Researcher: What surface does this minibinder cover on the putative glutaredoxin from Peptoniphilus?

Target: MIRLYETPLCPDCIEAKKELREKNIPYEDINITETIGNLKEFMKLRDEHPAFDSVKEKGQIGVPAFIKEDGTVAFSVEEL

Starting binder: SKELRGYLERLKKLVVKVEDPDQMDAVMLVLIFMLAQRFKESKEEAYELAREALEEAFGPDSEKYKEFLRAAEKALRELKKQ

Predicted structure:
Amino acid sequence: MIRLYETPLCPDCIEAKKELREKNIPYEDINITETIGNLKEFMKLRDEHPAFDSVKEKGQIGVPAFIKEDGTVAFSVEEL
Amino acid sequence: SKELRGYLERLKKLVVKVEDPDQMDAVMLVLIFMLAQRFKESKEEAYELAREALEEAFGPDSEKYKEFLRAAEKALRELKKQ
């Protein structure tokens, strides 16, 4: 199952969840602004996974982020 | 800007539902970071924009405003350690 790191503060995340539901793509939702634990989990992933290197250089948060079962990262529904 | 106003309106809608101090900390850290990065605001300017939105959502004398303000101040300190 895909894991989606997201926040309702981000309009792109809201649109991504709408697309997932329209396409019937199952996902586990990890709201990074719901708890400090979720935020720390996301920040650790963002610091360690090379897919986030470009995002970090641009000074962006990196949400929505889709973590596939094989551990690869996508940043849009189209990449799924 | 229109995008900034949209972000602040989403913040206001989110914060009225928050009761947990850990959630307050997470929300304020991400919001101030996003405001600073996405809109090219300094961390201090991003903090002030968030503070104004919180004051609008709760009123300056509410306990909820004071709780969120503490979370925002904590977030600013964390972001400045970098």

Modeller: A patch made mostly of loops. Binder helix 1 lies against target P8, L9 and P11, while helix 2 covers target C10, I32 through T35, L39, G59 and I61. All structures and binding outcomes here are computed predictions, not measurements.

Researcher: Quick check on binder mutation A26V: gain, loss or wash?

Modeller: A predicted loss. A26, on helix 2, rests against target T33 and T35, and the valine variant has no reliable placement. A branched side chain may be awkward there in this starting context.

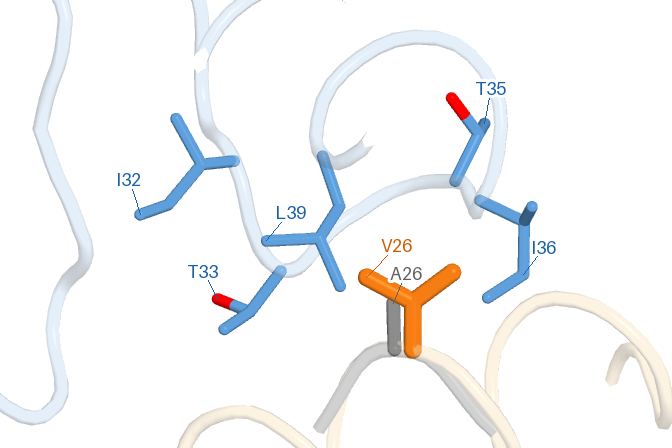
A26V overlaid on the earlier pose near target T33 and T35, with the old side chain gray, the new one orange and target residues blue. The close-ups each come from a single predicted structure, whose polar contacts are dashed; the text follows the consensus of the predictions, so the two can differ.

Researcher: Would I regret ordering Y7F?

Modeller: Not really; predicted binding is about the same. Without its hydroxyl, this helix 1 ring leaves target P11 and only grazes target L9. Binder D22 and A26 pick up target I36 and L39 respectively, perhaps compensating. The start remains the running best.

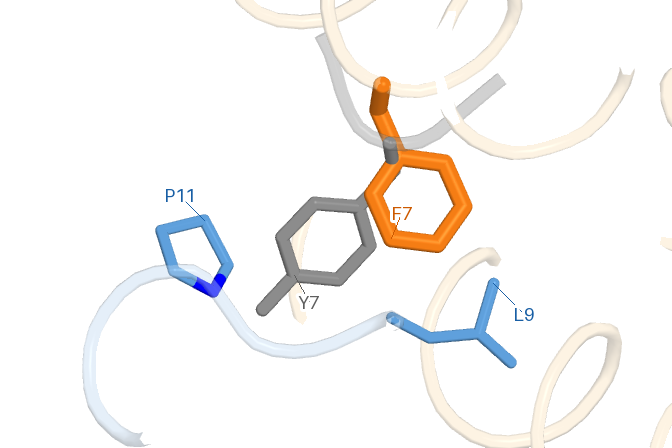
Y7F beside target L9 and P11.

Researcher: Does A26T reduce affinity?

Modeller: Yes, predicted affinity falls. Alanine's fit against target T33 and T35 gives way to an uncertain complex. Threonine branches like valine, so shape may matter more than polarity in this background.

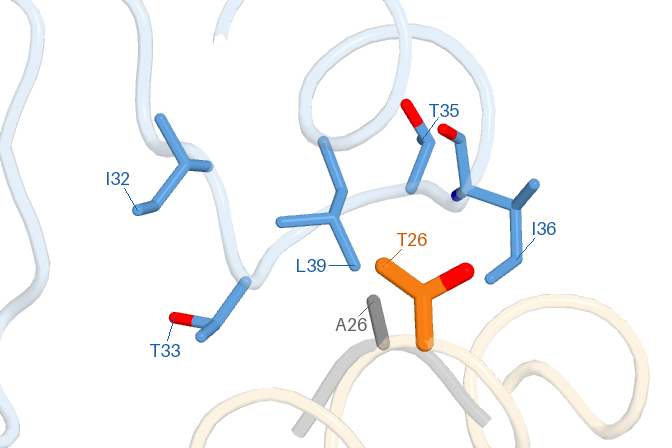
A26T overlaid on the earlier pose near target T33, T35 and L39.

Researcher: Tighter or looser after D22M, D25Y, A26Y and L29W together?

Modeller: Looser, as modelled. On helix 2, both aspartates skimmed target I36, A26 met target T33 and T35, and L29 met target L39. The variant finds no dependable pose. Crowding is plausible, but no single mutation can be blamed.

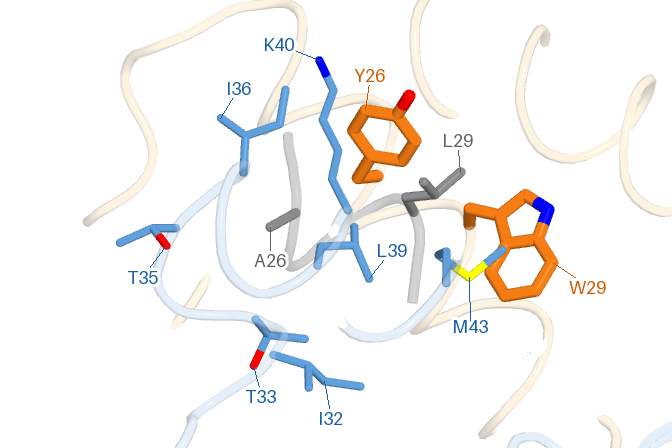
A26Y and L29W with target T33, I36, L39 and M43.

Researcher: Could you tell me whether V27A makes a weaker binder?

Modeller: Yes, it is predicted to be weaker. V27 on helix 2 leans on target T33, and with alanine the docking becomes uncertain. The starting interface may need that nonpolar bulk.

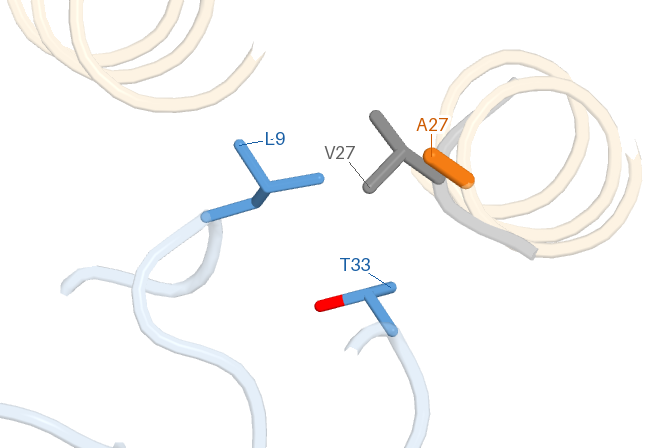
V27A near target L9 and T33.

Researcher: Gain, loss or wash for R10P?

Modeller: A computed loss. R10 on helix 1 lies against target P11, and the proline variant cannot be placed reliably. Proline removes the long side chain and may also distort the helix.

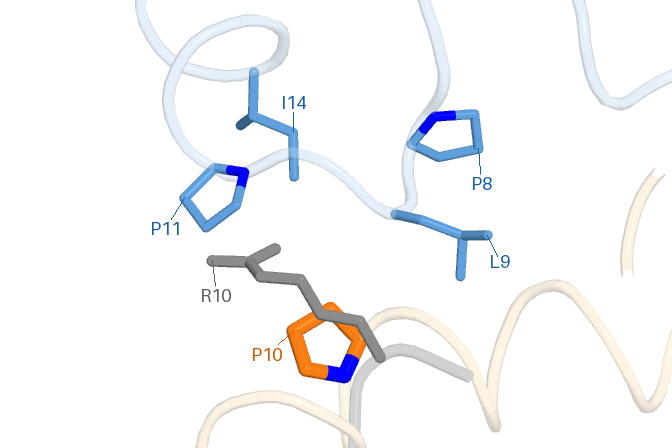
R10P overlaid on the earlier pose near target L9 and P11.

Researcher: Is R10V something I'd regret ordering?

Modeller: Probably; predicted binding worsens, with no trustworthy pose. Valine keeps the backbone NH that proline lacks, so losing arginine's reach toward target P11 may be the shared problem.

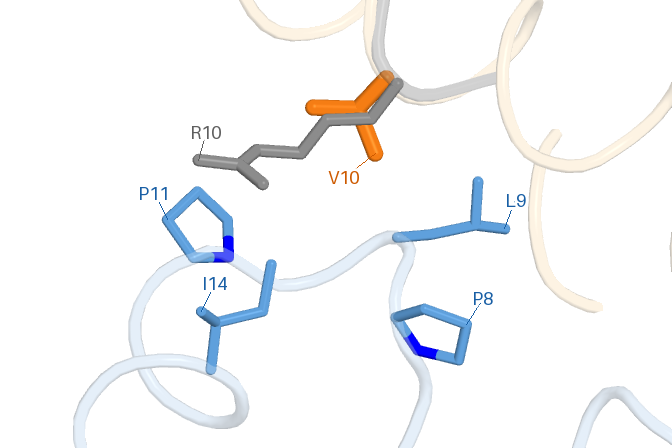
R10V overlaid on the earlier pose near target P11 and I14.

Researcher: Does R10E lower affinity?

Modeller: Yes, in the prediction. Glutamate shortens the side chain that met target P11 and reverses its charge, and the complex is again uncertain. Together, these substitutions suggest a preference for arginine. No mutation has been kept so far.

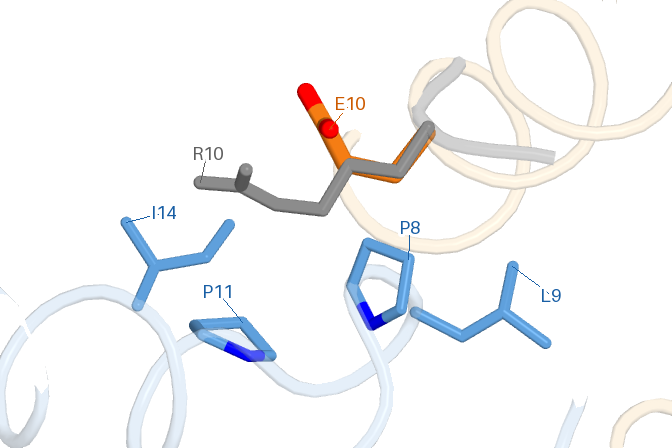
R10E overlaid on the earlier pose near target P8, L9 and P11.

Researcher: Tighter or looser after Q37G?

Modeller: Much tighter, by prediction. Q37 on helix 2 pressed against target G59, which glycine hardly reaches. Elsewhere, binder R10 gains packing against target L9 and a hydrogen bond to its backbone. Binder D22 settles on target I36, while binder A26 leaves target T35. Removing the glutamine may let the whole binder seat better. This becomes the running best.

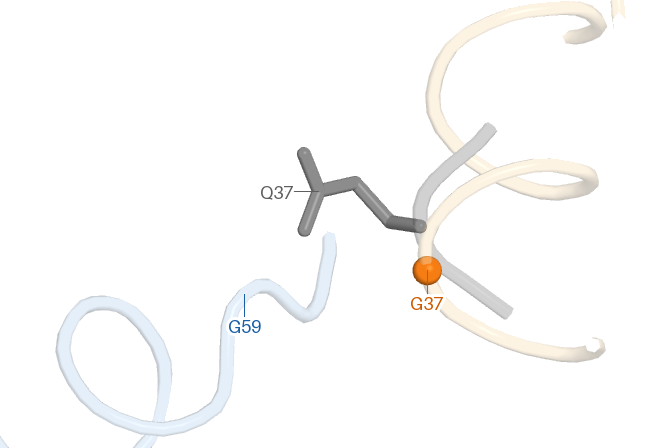
Q37G opposite target G59.

Researcher: I was wondering whether L11D, L14E, D22T and L31A together weaken binding.

Modeller: Yes, predicted binding is far weaker, so they are dropped. Binder L11 and L14 on helix 1 and L31 on helix 2 surrounded target L9, while binder D22 met target I36. No convincing pose remains. Burying carboxylates beside a leucine is probably costly, though this step isolates nothing.

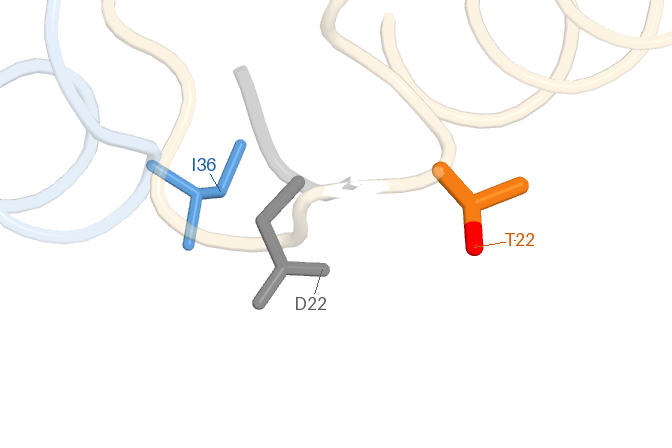
D22T overlaid on the earlier pose beside target I36.

Researcher: And L31A alone: gain, loss or wash?

Modeller: A predicted gain, and it joins Q37G in the running best. Leucine sat against target L9, whereas alanine only brushes it, and binder L14 picks up target P8. The extra room may help that loop settle. The preceding loss therefore probably involved the other mutations.

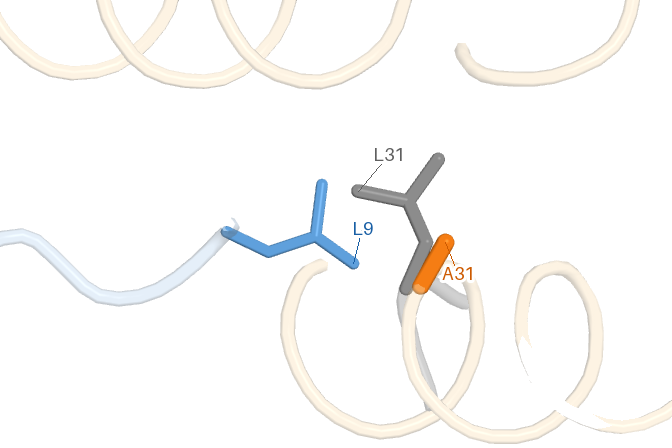
L31A beside target L9.

Researcher: Would I regret ordering Y7F, A26V, E41I and E67R together?

Modeller: No, predicted binding improves, and all four enter the running best. Binder F7 keeps the contact tyrosine had with target L9 in this background. V26 keeps alanine's contacts with target T33, I36 and L39 and adds T35. Binder positions 41, in a loop, and 67, on helix 4, make no lasting target contact before or after.

Binder M34 also gains target T7, while binder V27 leaves target T33 and binder D22 loses its packing and backbone hydrogen bond with target I36. A26V alone hurt the start, so its effect probably depends on context, and no single mutation earns the credit.

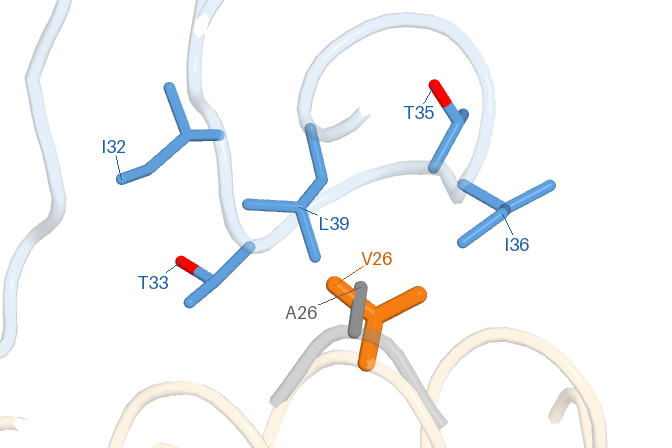
A26V among target T33, T35, I36 and L39.

Researcher: Do L11F, Q23F, L29Q and F33W reduce affinity?

Modeller: Yes, computed affinity drops sharply, with no reliable pose. Binder L11 touched target L9. On helix 2, Q23 hydrogen-bonded to the target T33 backbone and lay against target E34, L29 grazed target L39, and F33 covered target I61. Phenylalanine cannot make glutamine's hydrogen bond, and the bigger rings may crowd the interface, but these effects cannot be separated.

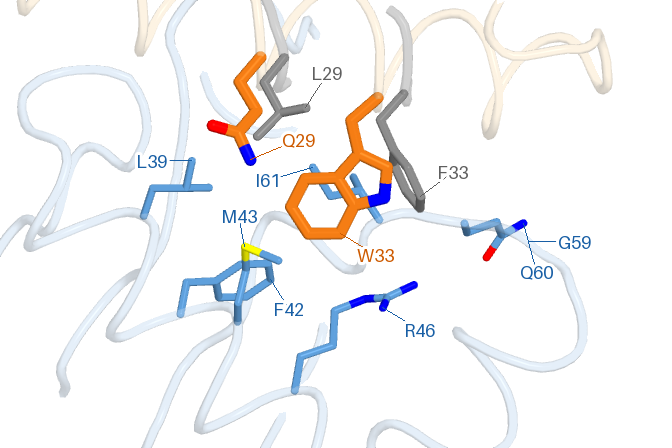
F33W and L29Q with target L39, R46 and I61.

Researcher: Tighter or looser with F7Y, R10S, L29E and V30I?

Modeller: Far looser, as predicted. The ring at binder position 7 moves from target L9 to P11. S10 still touches target L9 but lacks arginine's hydrogen bond and its contact with target P11. E29 loses leucine's faint touch on target L39. I30 adds target L9 to valine's contacts with target T33 and L39, and binder V26 leaves target T35. Losing arginine is a plausible cause, though it is not isolated here.

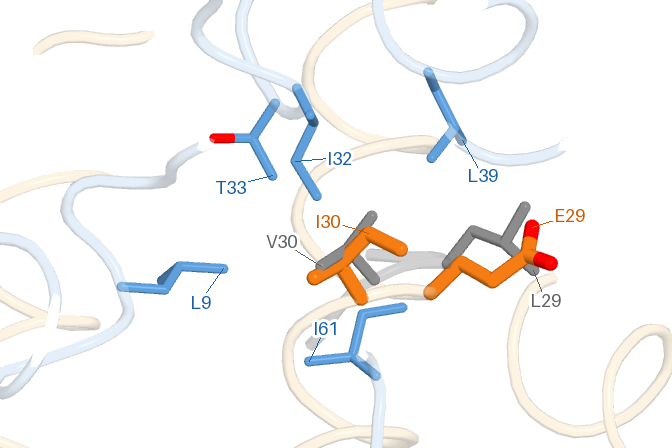
V30I and L29E with target L9, T33 and L39.

Researcher: Might F7V, R10K, V30E and F33Y make a weaker binder?

Modeller: Yes, far weaker in the model, and its placement is unresolved. Binder F7 and R10 held target L9, V30 met target T33 and L39, and F33 met target I61. Glutamate may suit that largely nonpolar spot poorly, and lysine may not reproduce arginine's hydrogen bond, but any of the four could contribute.

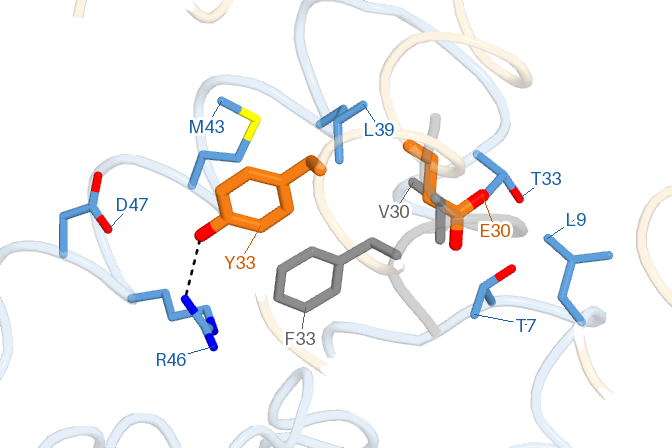
V30E and F33Y with target T33, L39, M43 and R46.

Researcher: Quick check on Y47F: gain, loss or wash?

Modeller: A predicted wash. Neither ring at this helix 3 position makes sustained contact with the target, so the hydroxyl seems unimportant to the interface. The running best keeps Y47.

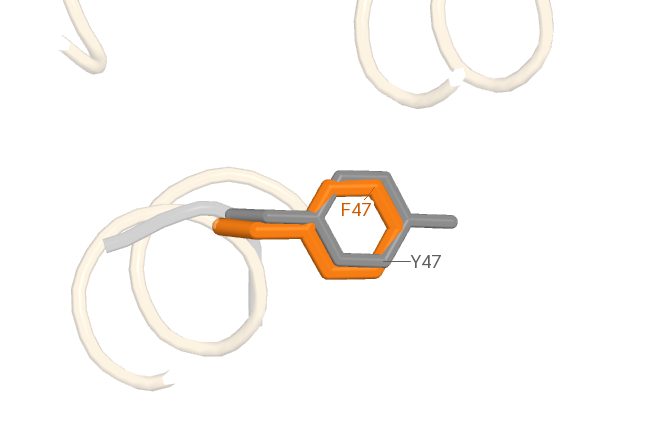
Y47F, with no target residue close enough to draw.

Researcher: Would I regret ordering R10E on the current running best?

Modeller: Probably; predicted binding gets much worse. Arginine lay against target L9 and P11 and hydrogen-bonded to the L9 backbone. With glutamate the pose shifts, and the side chain merely skims target I36. A carboxylate cannot donate a hydrogen bond, which may help explain the loss.

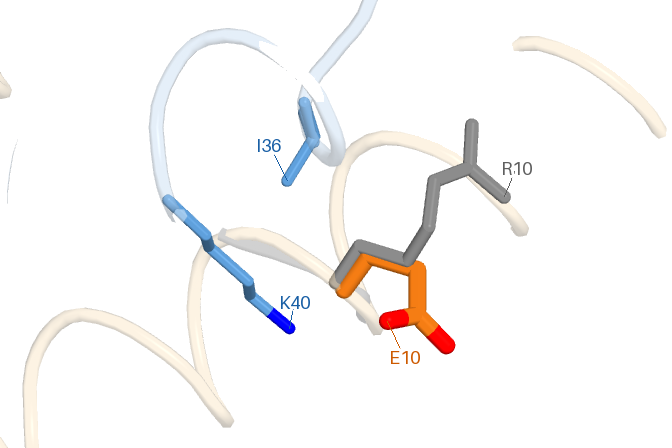
R10E near target I36 and K40, with the old binder overlaid on the new pose.

Researcher: Which design ranks best overall?

Modeller: The one carrying Q37G, L31A, Y7F, A26V, E41I and E67R. It is predicted to bind far better than the start, with a confidently modelled interface.

Its sequence: SKELRGFLERLKKLVVKVEDPDQMDVVMLVAIFMLAGRFKISKEEAYELAREALEEAFGPDSEKYKRFLRAAEKALRELKKQ

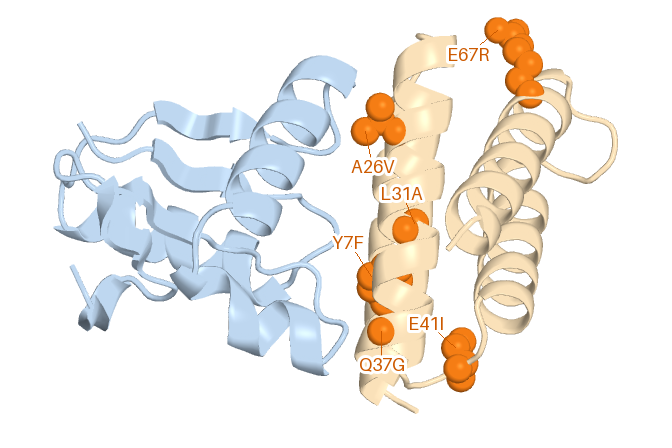
The final complex, with the target pale blue, the binder pale orange and side chains that differ from the start as orange spheres.

Researcher: What does this target want from a binder?

Modeller: The predictions favor nonpolar side chains around target L9, supplied by binder F7, L11, L14 and M34, with R10 bonding to that loop's backbone and covering target P11. On helix 2, they favor compact hydrophobic residues, V26 and V30, against target T33 and L39, and F33 and M34 over target I61. Binder Q23 and K40 add hydrogen bonds to the backbones of target T33 and K58, though neither is varied alone.

They also favor leaving room, with glycine at binder position 37 and alanine at 31. They disfavor replacing R10, and branching at 26 or trimming V27 in the starting context. Combined mutations suggest, less certainly, avoiding acidic side chains against target L9 or L39 and bulkier aromatics along the contact face of helix 2.